# Mutations in a minibinder against an Asgard group transcriptional repressor

The target is a transcriptional repressor from the Asgard group, possibly a single domain of it.

Target sequence: MKPQKEDVARILRENGYRATSQRLAIYEALRTADSHPTVAAVHESVAEEHPTISLATVYKTLQIFTKVGLAREMALKEESTRYDLRDEAHINLICNMCGKIQDVFCENLRDINNAIEADTDFKVTGGSFEVYGMCGDCQNKQSE

Starting binder sequence: FRRIREALQRLIAFLHRRLGLRFRSIRFEAREEIDPDTGRRSRTLIFILFFEGGFYVRMERFSN

Predicted complex (target, then binder):
């Protein structure tokens, strides 16, 4: 379940950040995105309402979201970092060849969080789960 | 670390059943970071599971 706007503002303030209208708009762009957007895609979406917003401001805000557990970076091959809202129940399948991202639901992730908290003093406040490999399309091309 | 191991074994079985991945090895890393703006300590656990065919899984868990 993804946090609502009011929860986002509270989380930002609790972590020492101002909950500016620009930052809230950036979060909403992530929440409403149909895909895993790049910094540029988020900036383009937010610029409709905030036309003077810089790419640097968007990038800095996304970094803040990752620090406070509202979002996560998805490290892909050299060109584009993508962002996704935190969701403890899904896995991102990432093709190393073409960059395609698919999502798979996996309830076992909660089991892992629970096990970490049971075996250590580590309290899980967020995370990511990425599977890197080669998608079926790329595998078919390679075997031809 | 018995509970963590058992949970990882179940995850590996899920990935095998759902995606056909065959487990090879695992690497664990832990790192610590202090936010220069707030001074808050954060920790990250990183699990990297390697599978046959060049597939791998990166799983991060954060604590603030």
């Amino acid at each position: 379940m993804k946090p609502q706007k009011e929860d986002v503002a509270r989380i930002l303030r609790e972590n020492g950040y101002r909950a500016t209208s620009q930052r809230l708009a950036i979060y909403e762009a992530l929440r409403t995105a149909d895909s895993h957007p790049t910094v540029a895609a988020v900036h383009e979406s937010v610029a409709e309402e905030h036309p003077t917003i810089s790419l640097a401001t968007v990038y800095k805000t996304l970094q803040i979201f990752t620090k406070v557990g509202l979002a996560r970076e998805m490290a892909l091959k050299e060109e584009s970092t993508r962002y996704d809202l935190r969701d403890e129940a899904h896995i991102n399948l990432i093709c190393n060849m073409c960059g395609k991202i698919q999502d798979v639901f996996c309830e076992n992730l909660r089991d892992i969080n629970n096990a970490i908290e049971a075996d250590t003093d580590f309290k899980v406040t967020g995370g990511s789960f990425e599977v890197y490999g080669m998608c079926g399309d790329c595998q078919n091309k390679q075997s031809e | 670390f018995r509970r963590i191991r058992e949970a990882l074994q179940r995850l590996i079985a899920f990935l095998h059943r759902r995606l056909g991945l065959r487990f090879r090895s695992i690497r664990f890393e832990a790192r610590e970071e202090i936010d220069p703006d707030t001074g808050r300590r954060s920790r990250t656990l990183i699990f990297i599971l390697f599978f046959e065919g060049g597939f791998y899984v990166r799983m991060e868990r954060f604590s603030n």

All structures and binding effects described here are computed predictions, and none is an experimental measurement.

## The paired strand and the start of the helix

Predicted affinity for the target is maintained after mutation of E to M at binder position 60, with the starting sequence as the working design. This residue lies in the binder's third strand and hydrogen bonds to target S128, backbone to backbone. Methionine preserves the pairing, which probably explains why the charge is dispensable. The mutation is not carried forward.

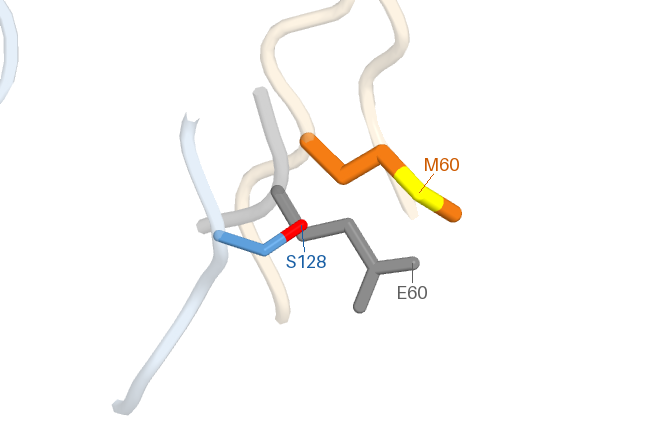
E to M at binder position 60 beside target S128, with the old side chain in gray, the new one in orange and the target in blue. Dashes in these pictures mark polar contacts in a single prediction; the text follows the consensus of the predictions, so the two can differ.

The predicted outcome of F to L at position 1 with R to Y at position 2 is no real change in binding. The binder's first residue trades its contact with target T120 for a backbone hydrogen bond to target D119. Position 2, at the start of the helix, keeps its own backbone bond to D119, which needs no arginine side chain. The working design is unchanged.

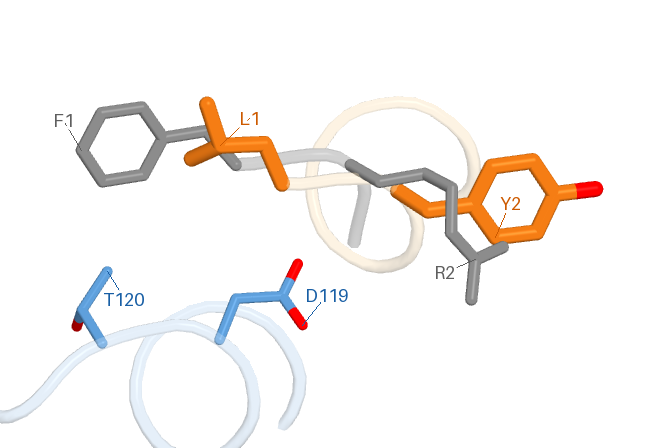
F to L at position 1 and R to Y at position 2, with target D119 and T120.

For the candidate with R to F at position 3, computed affinity stays level with the working design. This helix residue loses its salt bridge to target D119 but keeps the backbone hydrogen bond, and the ring rests against target A118 as well as A115 and D119. The added nonpolar contact may offset the lost charge pair. R3 is retained.

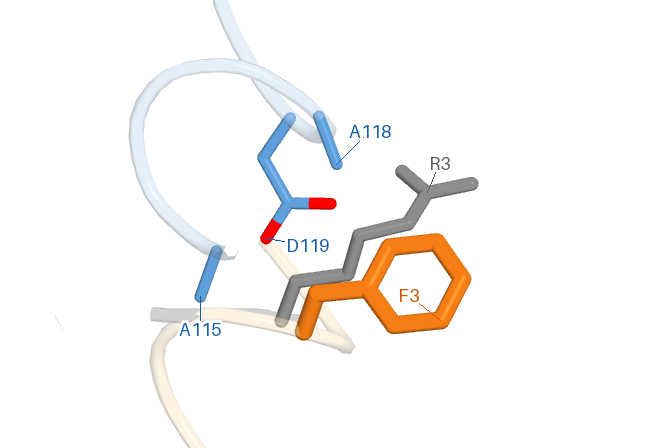
R to F at position 3, with target A115, A118 and D119.

The candidate combining R to D at position 43 with F to M at position 62 is expected to bind less tightly than the working design. Binder R43, in the second strand, forms a salt bridge with target D121 and lies against F122, while binder F62 covers target G126 and G127. The mutant cannot be placed reliably, so its contacts are unknown. Repulsion between the new aspartate and D121 is plausible, but loss of the ring may also matter. Neither mutation is kept.

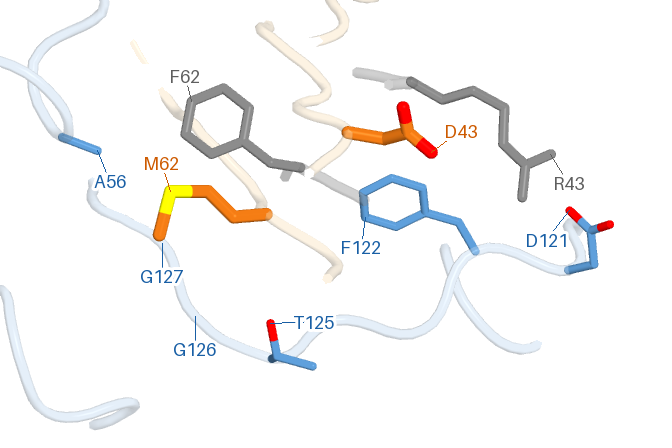
F to M at position 62 and R to D at position 43, with target residues including D121, F122, G126 and G127.

## The nonpolar face and its margins

Modelled affinity decreases from that of the working design following R to G at position 2 and L to H at position 15. In the binder helix, R2 bonds through its backbone to target D119, and L15 only grazes target I91 and F129. No dependable complex emerges for this candidate, which is set aside. Glycine may loosen the helix, or histidine may be too polar for its surroundings; the two effects cannot be separated.

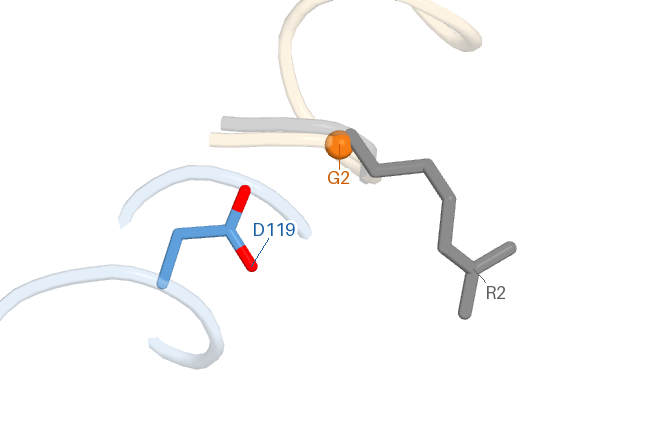
R to G at position 2, with target D119.

The outcome of M to L at position 59 is no appreciable change in predicted binding. From the third strand, leucine meets target I112 and F129 just as methionine does, so one sizeable nonpolar side chain appears able to replace the other. Elsewhere, binder L15 settles against F129, while binder F47 loses contact with target I116. The working design keeps M59.

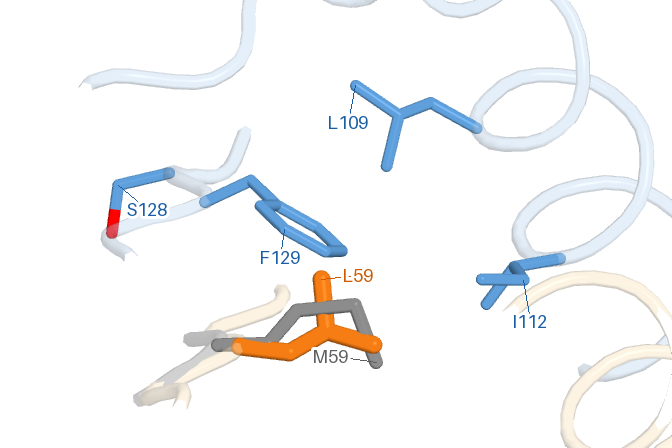
M to L at position 59, with target L109, I112, S128 and F129.

For the candidate with R to W at position 43 and M to V at position 59, predicted affinity falls relative to the working design. Its placement on the target is uncertain. Tryptophan cannot reproduce the salt bridge to target D121, and valine may be too short to reach target I112 and F129 as methionine and leucine do. Either could account for the loss, and both are discarded.

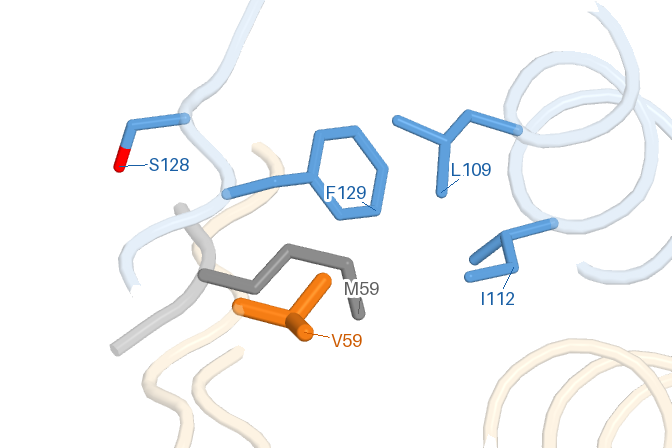
M to V at position 59, with target L109, I112, S128 and F129.

Taken alone, N to S at position 64 may well leave binding as tight as in the working design, according to the prediction. The binder's terminal asparagine makes only glancing contact with target N15, K67, V68 and T125, and serine remains similarly peripheral near N15 and T125. Little seems to depend on this side chain, and N64 stays.

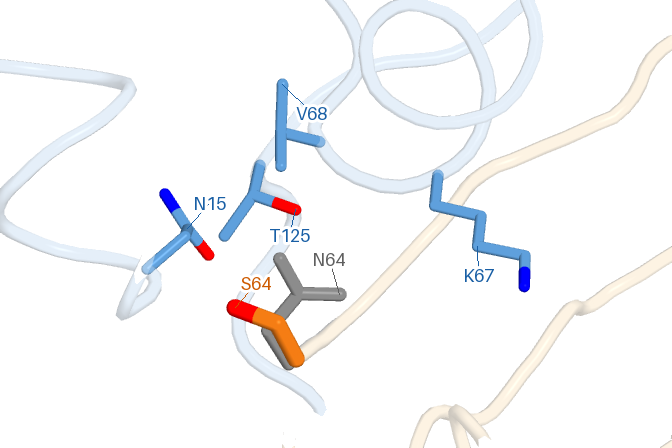
N to S at position 64, with target N15, K67, V68 and T125.

Computed affinity is maintained following R to H at position 10 and R to L at position 61. The binder helix gives up its salt bridge to target D111. In the third strand, leucine still meets target I116 but lacks the arginine's contact with V124 and its hydrogen bonds to N113 and the S128 backbone. Binder N64 gains a backbone hydrogen bond to target T125, though the contacts do not clearly explain why so much loss is tolerated. The working design stands.

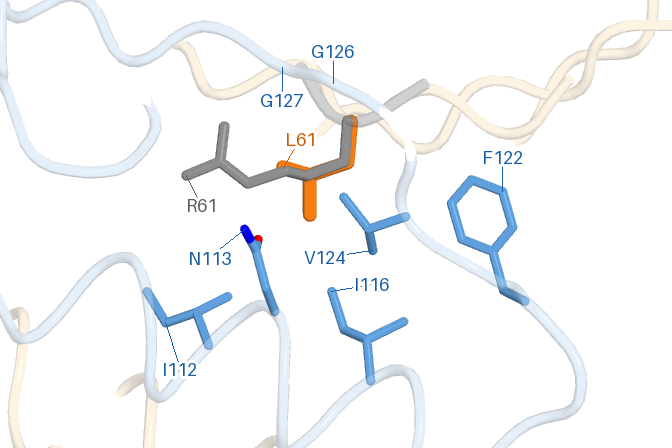
R to L at position 61, with target residues including N113, I116 and V124.

The predicted outcome of L to D at position 45 is a large loss of binding. Binder L45 projects from the second strand onto target I116 and F122, and the aspartate candidate has no trustworthy bound arrangement. The likely cause is the cost of putting a charge against these hydrophobic side chains, together with the lost leucine contact. L45 is retained.

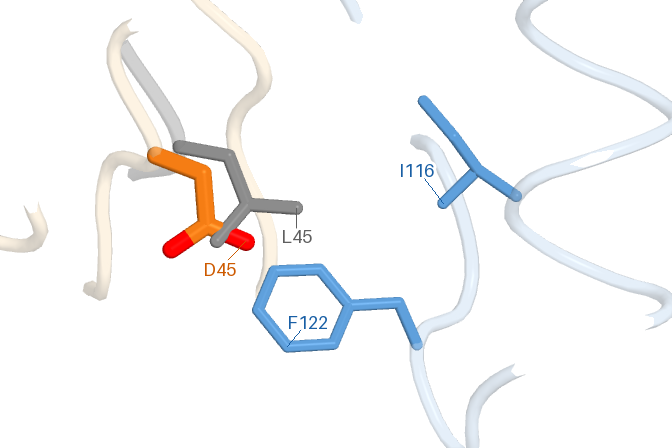
L to D at position 45, with target I116 and F122.

With F to R at position 47 and E to L at position 60, expected affinity falls below that of the working design. Binder F47 also lies against target I116, while E60 pairs with the backbone of target S128; the new contacts cannot be assigned with confidence. Since position 60 accepts methionine, a charge beside I116 is the likelier cause, although it is not tested alone. The candidate is dropped.

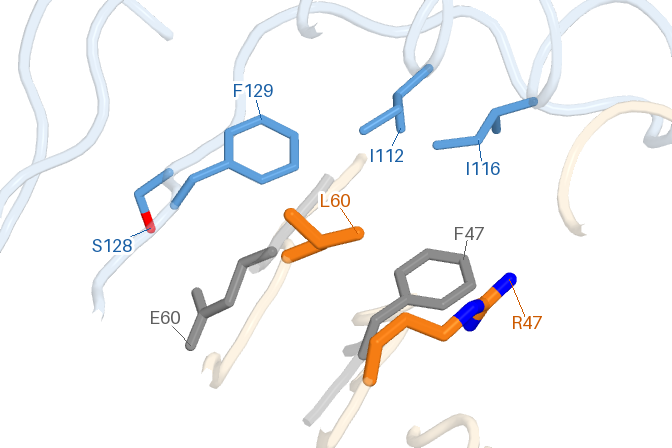
E to L at position 60 and F to R at position 47, with target I112, I116, S128 and F129.

## The helix flank and the length of the paired strand

The candidate with F to W at position 14 and F to Y at position 62 is predicted to bind more tightly than the working design. In the binder helix, F14 contacts target C106, whereas the larger tryptophan also reaches I91, V104 and N108. Binder Y62 keeps the backbone pairing with target T125 and G126, still covers G126 and G127, and adds contact with R86. Broader aromatic coverage at either site could explain the gain. Both mutations enter the working design.

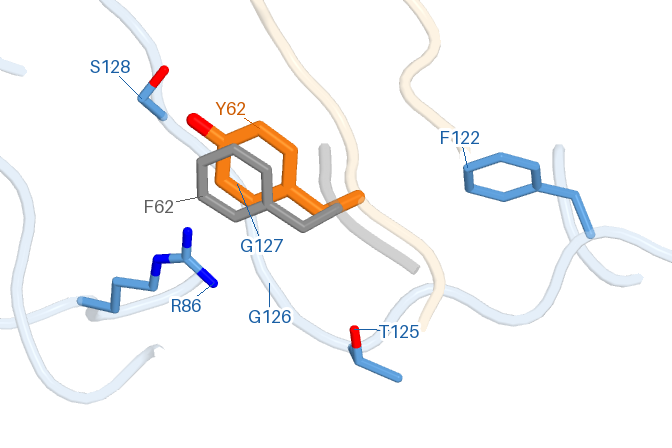
F to Y at position 62, with target residues including R86, T125, G126 and G127.

Predicted affinity increases greatly following V to A at position 57, with the updated working design as reference. Both side chains contact target F129 and V131 from the third strand, so the local partners alone do not explain the effect. Elsewhere, binder L11 now reaches target L109, binder W14 reaches target F105, and binder F1 regains a contact with target T120 lost in the previous step. The smaller residue may relieve crowding and let the helix seat more closely. A57 is carried forward.

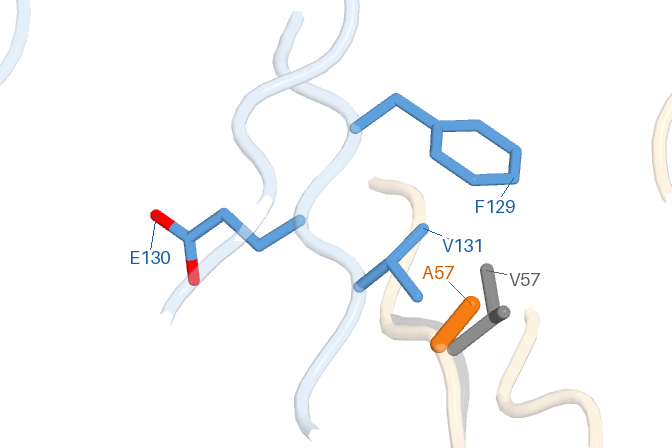
V to A at position 57, with target F129, E130 and V131.

The modelled outcome of R to Y at position 10 with Y to W at position 62 is essentially unchanged binding. Binder Y10 loses the salt bridge to target D111 and only brushes N108. Binder W62 preserves the backbone bonds and spreads over target R72, R86 and S128 as well as G126 and G127. The effects may cancel, or both may be small. The working design keeps R10 and Y62.

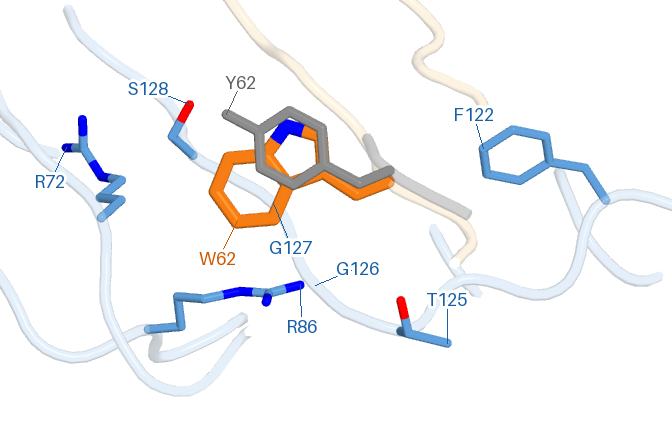
Y to W at position 62, with target residues including R72, R86, G126, G127 and S128.

For the candidate with R to I at position 58 and E to L at position 60, predicted affinity stays level. These third-strand residues keep their backbone hydrogen bonds to target E130 and S128, respectively, and the isoleucine adds contact with target Y132. Both positions seem to contribute chiefly through the main chain. Neither mutation is adopted.

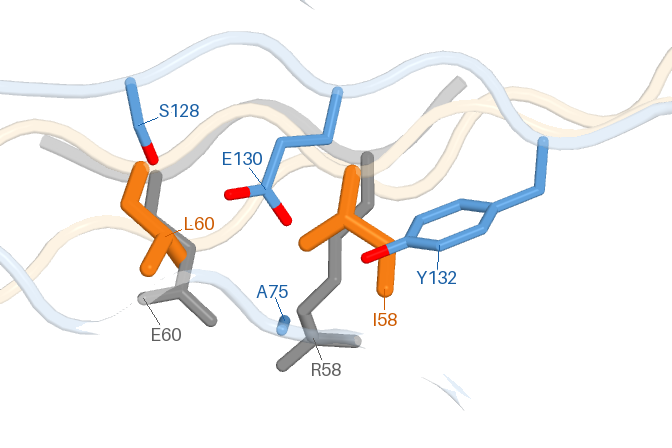
R to I at position 58 and E to L at position 60, with target A75, S128, E130 and Y132.

On its own, F to M at position 1 gives a candidate expected to bind about as tightly as the working design. Like leucine before it, methionine exchanges contact with target T120 for a backbone hydrogen bond to target D119. This end of the binder appears to have no particular need for a ring. F1 remains.

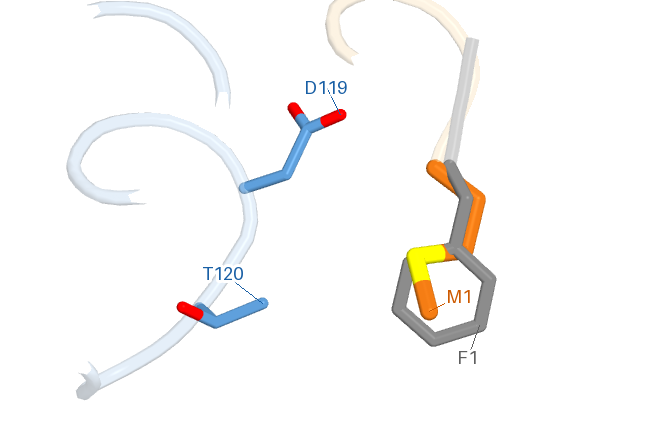
F to M at position 1, with target D119 and T120.

## The two ends of the paired strand

Computed affinity increases over the working design following Y to W at position 56 and S to D at position 63. Binder W56, like the tyrosine, pairs with the backbone of target Y132 and rests against that residue. Binder D63 keeps the contact with target F122 and the hydrogen bond to the K123 backbone, and now also lies against K123. A broader ring or a negative charge near the lysine could help, although no salt bridge is seen and neither mutation is isolated. Both join the working design.

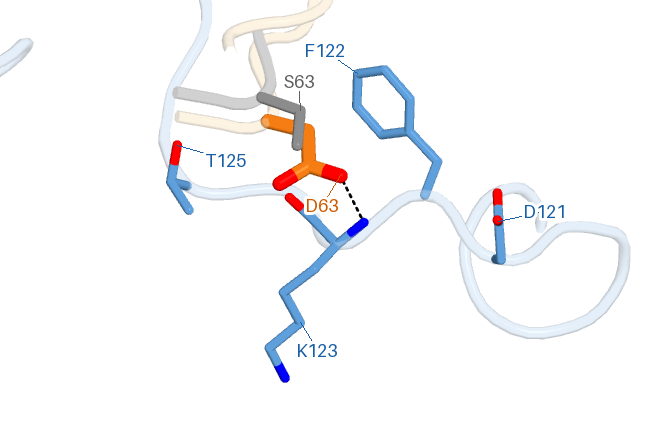
S to D at position 63, with target D121, F122, K123 and T125.

The predicted outcome of T to W at position 44 with W to L at position 56 is a loss of binding. Position 44, in the binder's second strand, only skims target F122 with either side chain. Binder L56 retains the pairing and contact with target Y132, while binder A7 loses contact with target D111. Leucine may cover Y132 less well than an aromatic ring, or the bulky W44 may disturb the binder, but the contacts do not settle the matter. Neither mutation is kept.

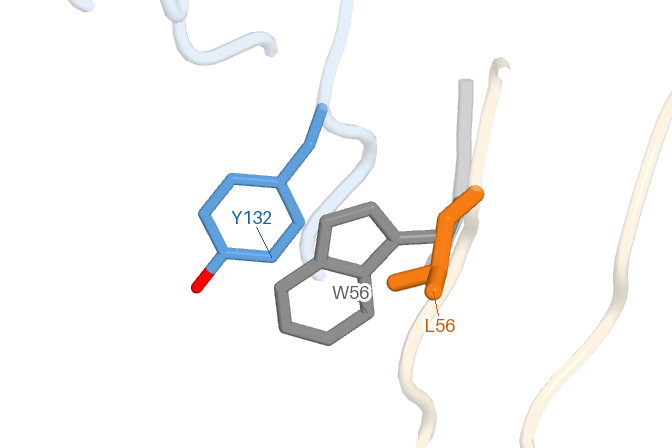
W to L at position 56, with target Y132.

## The interface as a whole

The best design carries F to W at position 14, Y to W at position 56, V to A at position 57, F to Y at position 62 and S to D at position 63. Its predicted binding is far better than that of the starting design, and its interface is modelled with confidence.

Final binder sequence: FRRIREALQRLIAWLHRRLGLRFRSIRFEAREEIDPDTGRRSRTLIFILFFEGGFWARMERYDN

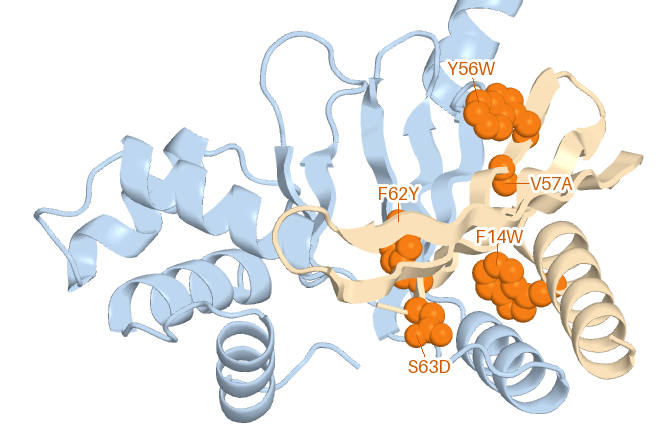
The final complex, with the target in pale blue, the binder in pale orange and side chains that differ from the start as orange spheres.

The predictions favor a binder whose third strand pairs, through the backbone at positions 56, 58, 60 and 62, with the target strand running from T125 to Y132. Beside this pairing, nonpolar binder residues L11, L45, F47 and M59 cover target I112, I116, F122 and F129, and leucine also serves at position 59. The clearest single gain comes from a small side chain, alanine, at position 57, facing target F129 and V131. Tryptophan at 14 with tyrosine at 62, and tryptophan at 56 with aspartate at 63, are favored as pairs, with individual contributions unresolved. Binder positions 1, 3, 10, 58, 60, 61 and 64 accept replacements without evident benefit.

Above all, the predictions argue against aspartate at position 45, and probably against other charges facing the same hydrophobic patch, such as arginine at 47. On the weaker evidence of paired mutations, they also favor keeping R43 near target D121 and aromatic rings at 56 and 62, and avoiding glycine at 2, histidine at 15, tryptophan at 44 and valine at 59.